User: What is the target?

Expert: It is a protein from the Microgenomates group containing an Activator of Hsp90 ATPase homologue 1/2-like C-terminal domain. The site spans helix residues, including D106, D113, F114 and P118, strand residue Q48, and loops carrying G30, P31, W45 and K70.

User: Here is the target: MRQTYLINSPISKVWKALVDPKQIDAWGGGPSKMSDEVGFKFTLWGSQIFGKNLLVSKHKKLVQEWWSGKDRWDEPSTTTFSLSEENGKTKLELVHENVPEKNAKDINSGWKDFYLGPLKQLLEQK

And the starting 65-residue minibinder: QPPSEDPAYRQILRLFKSAARRHGLDVGEVEREARRLWKESEGDPAEFFYLMRAFMRRYRRRLAQ

How are swaps judged?

Expert: Each step is compared with the working design, the best so far. All structures and outcomes here are computed, not measured.

User: The first step swaps I to M at position 12, R to H at 22, A to N at 46 and R to I at 53. What happens?

Expert: In binder helix 1, I12 grazes target G30, P31 and W45, and R22 salt-bridges target D113. In helix 3, A46 rests on target S47 and Q48, and R53 pairs with D106 and touches F114. Predicted binding is far weaker, with no reliable placement. Losing salt bridges may contribute, but no swap is isolated.

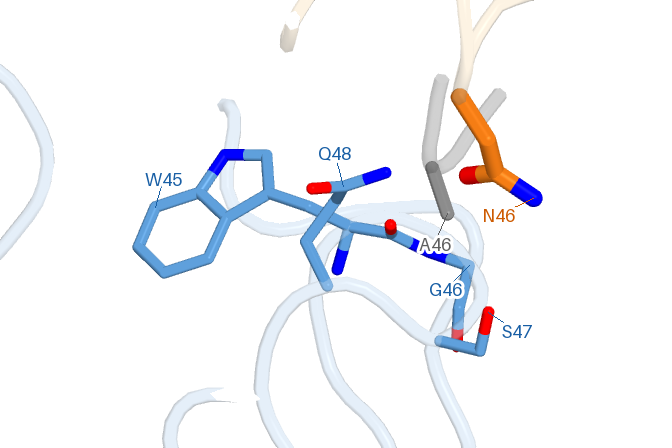
A to N at binder position 46 near target W45, G46, S47 and Q48, with the old side chain gray, the new orange and the target blue. Only one of the repeated predictions is pictured each time, with dashes for its possible hydrogen bonds; the text follows the consensus of the predictions, so the two can differ.

User: What about A to D at position 8?

Expert: A8, in helix 1, lies against target P31. The variant is a much poorer predicted binder and cannot be placed confidently. A charged carboxylate probably suits proline's nonpolar ring badly.

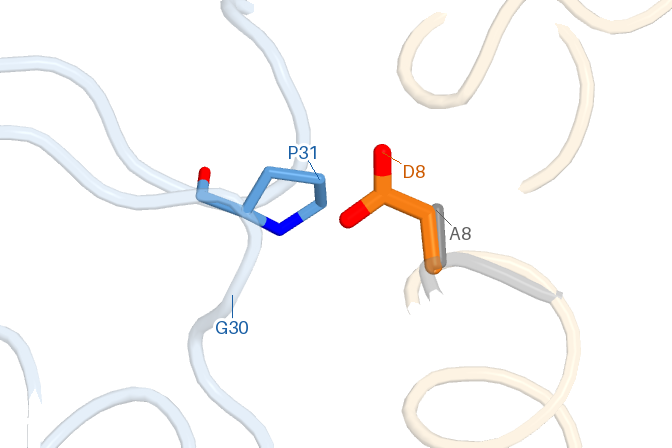
A to D at position 8, laid onto the earlier pose, near target G30 and P31.

User: And S to R at position 18?

Expert: S18, in helix 1, only brushes target Q121. The swap comes out ahead in the prediction and is kept. R18 hydrogen-bonds to target Q121 and the D113 backbone and lies on G117 and P118, while binder R22 loses its bond to that backbone. Arginine's reach may help in this setting.

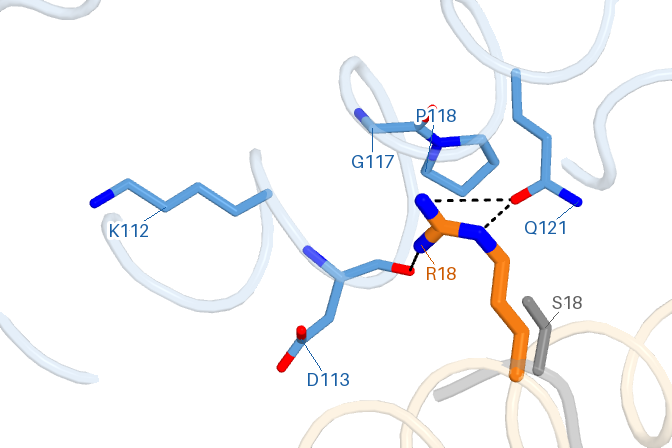
S to R at position 18, with target K112, D113, G117, P118 and Q121.

User: With R18 in place, how does A to D at position 8 fare?

Expert: A8 still rests on target P31. Predicted binding drops sharply, again without a trustworthy pose, so R18 does not compensate.

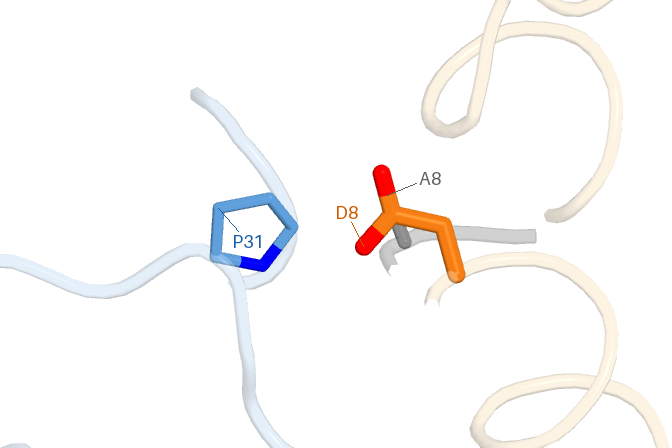
A to D at position 8 beside target P31.

User: E to D at position 47?

Expert: E47, in helix 3, salt-bridges target K70. This is a better predicted binder and becomes the working design. D47 keeps the bridge. A shorter side chain may pay less for being held still, though the contacts show no difference.

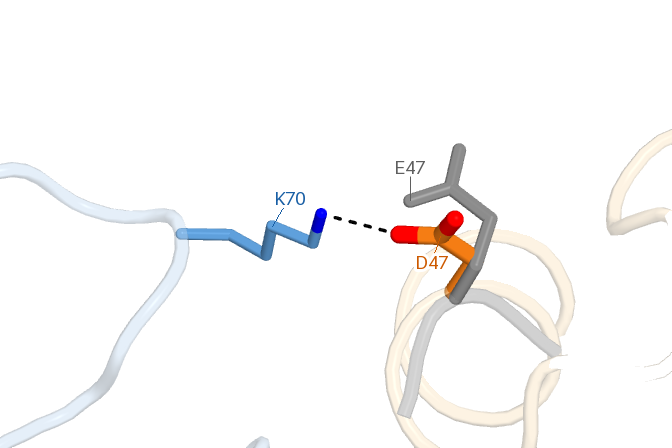
E to D at position 47 beside target K70.

User: Q to R at position 11?

Expert: Q11, in helix 1, touches target G30 and hydrogen-bonds to its backbone. The variant falls far behind in the prediction. No dependable pose emerges, leaving the cause unclear.

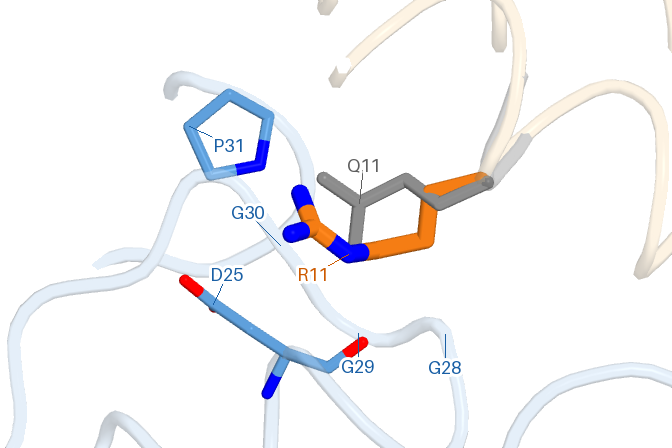
Q to R at position 11, laid onto the earlier pose, near target D25 and G28 to P31.

User: F to V at position 16?

Expert: F16, in helix 1, packs against target F114. Predicted binding is stronger, and V16 is carried forward. It hardly reaches F114, and binder R53 loses its bond to the target D106 backbone. These contacts do not explain the gain.

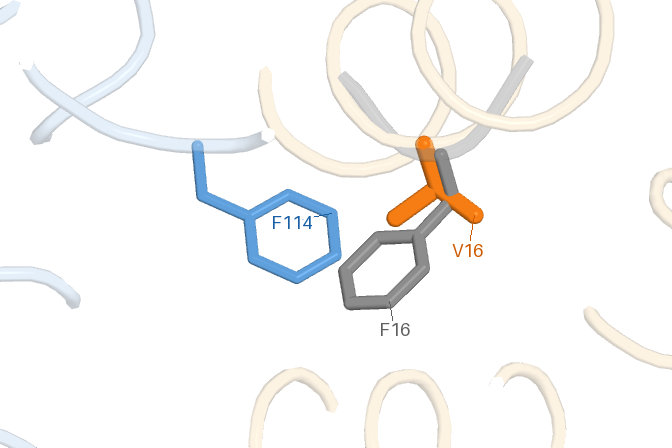
F to V at position 16 beside target F114.

User: And Q to R at position 11 on this background?

Expert: Q11 still bonds to the target G30 backbone. Predicted binding is about unchanged, so Q11 stays. R11 lies against target D25, and binder A46 gains a backbone hydrogen bond with target W45. The effect of arginine here apparently depends on the surrounding design.

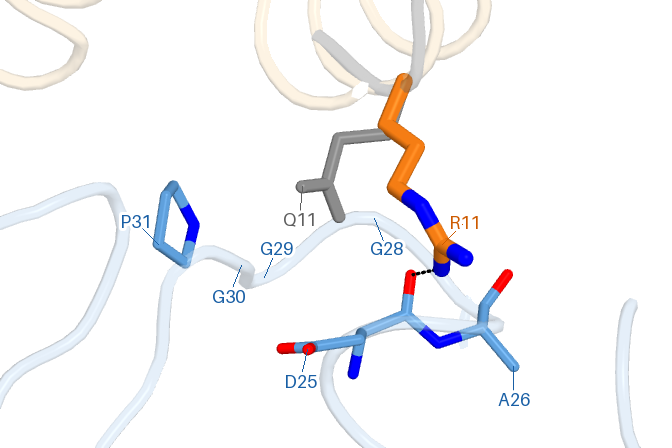
Q to R at position 11, with target D25, A26 and G28 to P31.

User: What of Q to H at position 11, R to K at 22, A to L at 46 and R to E at 60?

Expert: Q11 contacts target G30, A46 sits on S47 and Q48, and both R22 and helix 3's R60 salt-bridge D113. The combination is a far poorer predicted binder, in a different pose. H11 meets target Q48, L46 moves to K41, F50, G51 and K52, and K22 and E60 have no stable partners. Crowding at 46 or charge repulsion at 60 could contribute.

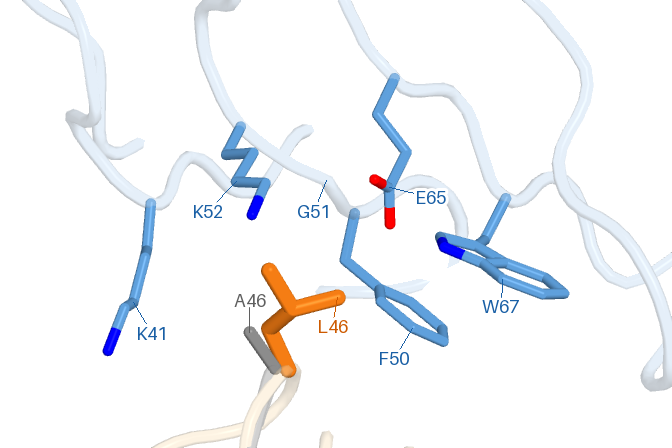
A to L at position 46, the old binder laid onto the new pose, with target K41, F50, G51, K52, E65 and W67.

User: Next, I to K at position 12, D to N at 47, F to W at 49 and R to N at 60?

Expert: I12 touches target W45, D47 pairs with K70, and R60 with D113. F49, in helix 3, packs against target W45, Q48 and F114. Predicted binding is much weaker. K12 bonds to the target G28 and G30 backbones, W49 retains W45 and F114, and both salt bridges vanish. Binder A8 also leaves target P31. New hydrogen bonds seem not to repay these losses, though the blame cannot be divided.

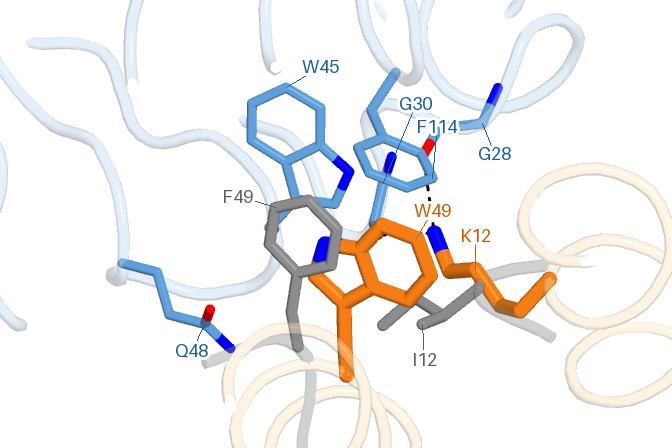
F to W at position 49 and I to K at 12, with target G28, G30, W45, Q48 and F114.

User: How does A to D at position 8 do alongside D47 and V16?

Expert: A8 remains against target P31. The swap again lands far behind in the prediction, its placement uncertain. The repetition suggests a local mismatch with aspartate.

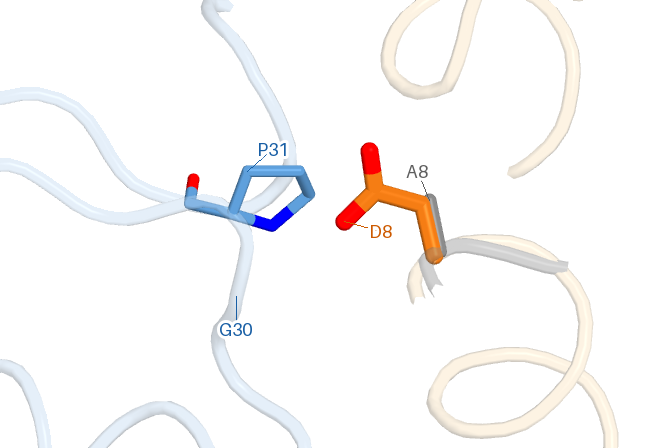
A to D at position 8, laid onto the earlier pose, beside target G30 and P31.

User: Q to N at position 11, R to N at 22, R to K at 53 and M to L at 56?

Expert: Q11 bonds to target G30, R22 pairs with D113, and R53 pairs with D106 and touches F114. M56, in helix 3, has no lasting partner. The set comes out ahead in the prediction, and all four swaps are kept. K53 hydrogen-bonds to target Q48, and both it and L56 pack against F114. N11 skims target D25, N22 has no stable contact, and binder R60 loses its bridge too. Covering F114 may outweigh the lost salt bridges, but no single swap can be credited.

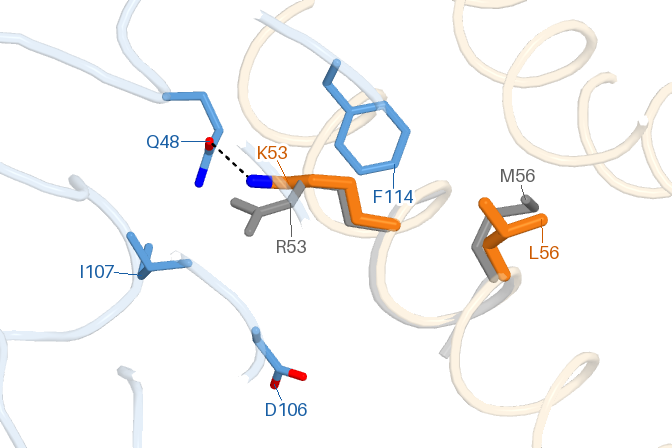
R to K at position 53 and M to L at 56, with target Q48, D106, I107 and F114.

User: R to K at position 14?

Expert: R14, in helix 1, grazes target D25 and A26. The prediction is essentially level, and R14 stays. K14 makes no lasting contact, so this position probably contributes little.

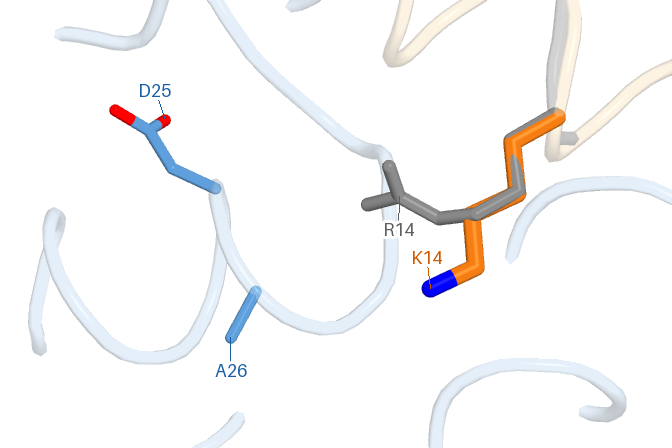
R to K at position 14 near target D25 and A26.

User: A to H at position 46?

Expert: A46 sits on target S47 and Q48, with a backbone hydrogen bond to W45. Predicted binding is weaker. H46 bonds to target S47 and reaches K70, but the W45 bond disappears, as does binder K53's bond to Q48. The larger side chain probably prevents a close backbone approach.

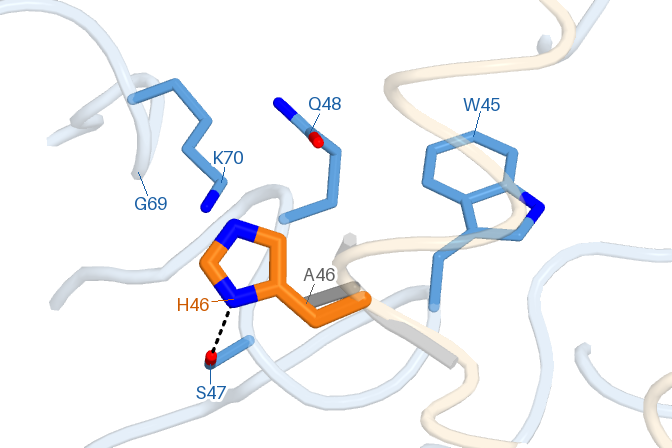
A to H at position 46, with target W45, S47, Q48, G69 and K70.

User: F to V at position 49?

Expert: F49 spans target W45, Q48 and F114. The variant is a poorer predicted binder. V49 keeps W45 and Q48 but loses F114, and is probably too short to join both aromatic residues.

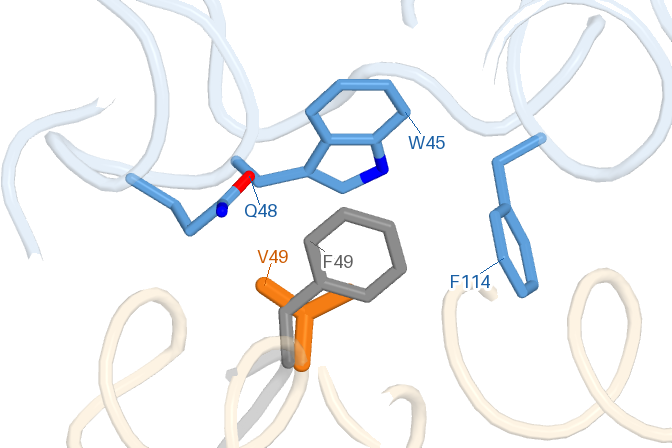
F to V at position 49, with target W45, Q48 and F114.

User: R to S at position 18?

Expert: R18 bonds to target Q121 and the D113 and G117 backbones, and touches P118. Predicted binding is about the same, so R18 stays. S18 merely brushes Q121, suggesting that arginine's earlier advantage matters less in this design.

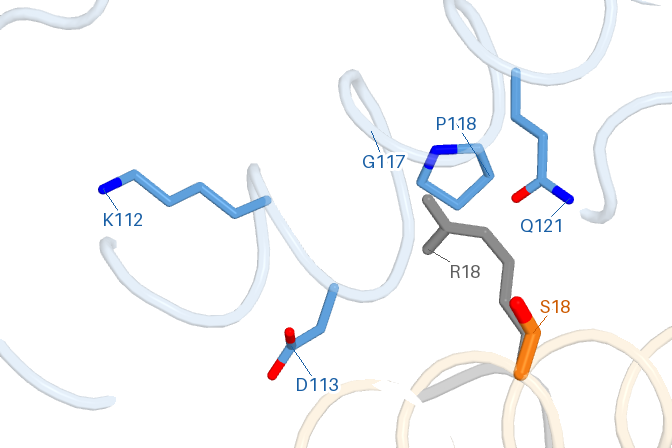
R to S at position 18, with target K112, D113, G117, P118 and Q121.

User: Which design is best overall?

Expert: The working design, with N11, V16, R18, N22, D47, K53 and L56, is a far better predicted binder than the start, with a confidently modelled interface.

Its sequence: QPPSEDPAYRNILRLVKRAARNHGLDVGEVEREARRLWKESEGDPADFFYLMKAFLRRYRRRLAQ

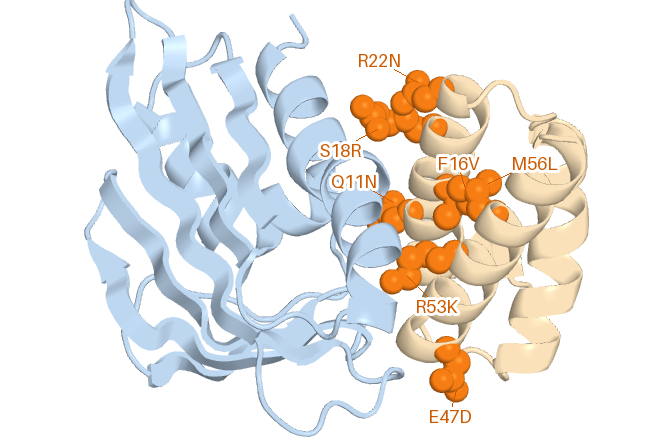
The final complex, target pale blue and binder pale orange, with side chains that differ from the start as orange spheres.

User: What does this target want from a binder?

Expert: The predictions favor nonpolar cover over target W45 and F114, supplied by binder I12, L15, A19, F49 and L56, with phenylalanine preferred to valine at 49. They favor alanine at 8, against target P31, and at 46, where the backbones meet. Around this core, binder D47 pairs with target K70, K53 bonds to Q48, R57 pairs with D106 and H23 bonds to D113, although 23 and 57 are never varied. Valine beats phenylalanine at 16, and arginine at 18 helps only in some settings.

The predictions argue against aspartate at 8, bulk at 46 and a short side chain at 49. Extra contacts alone do not ensure stronger predicted binding.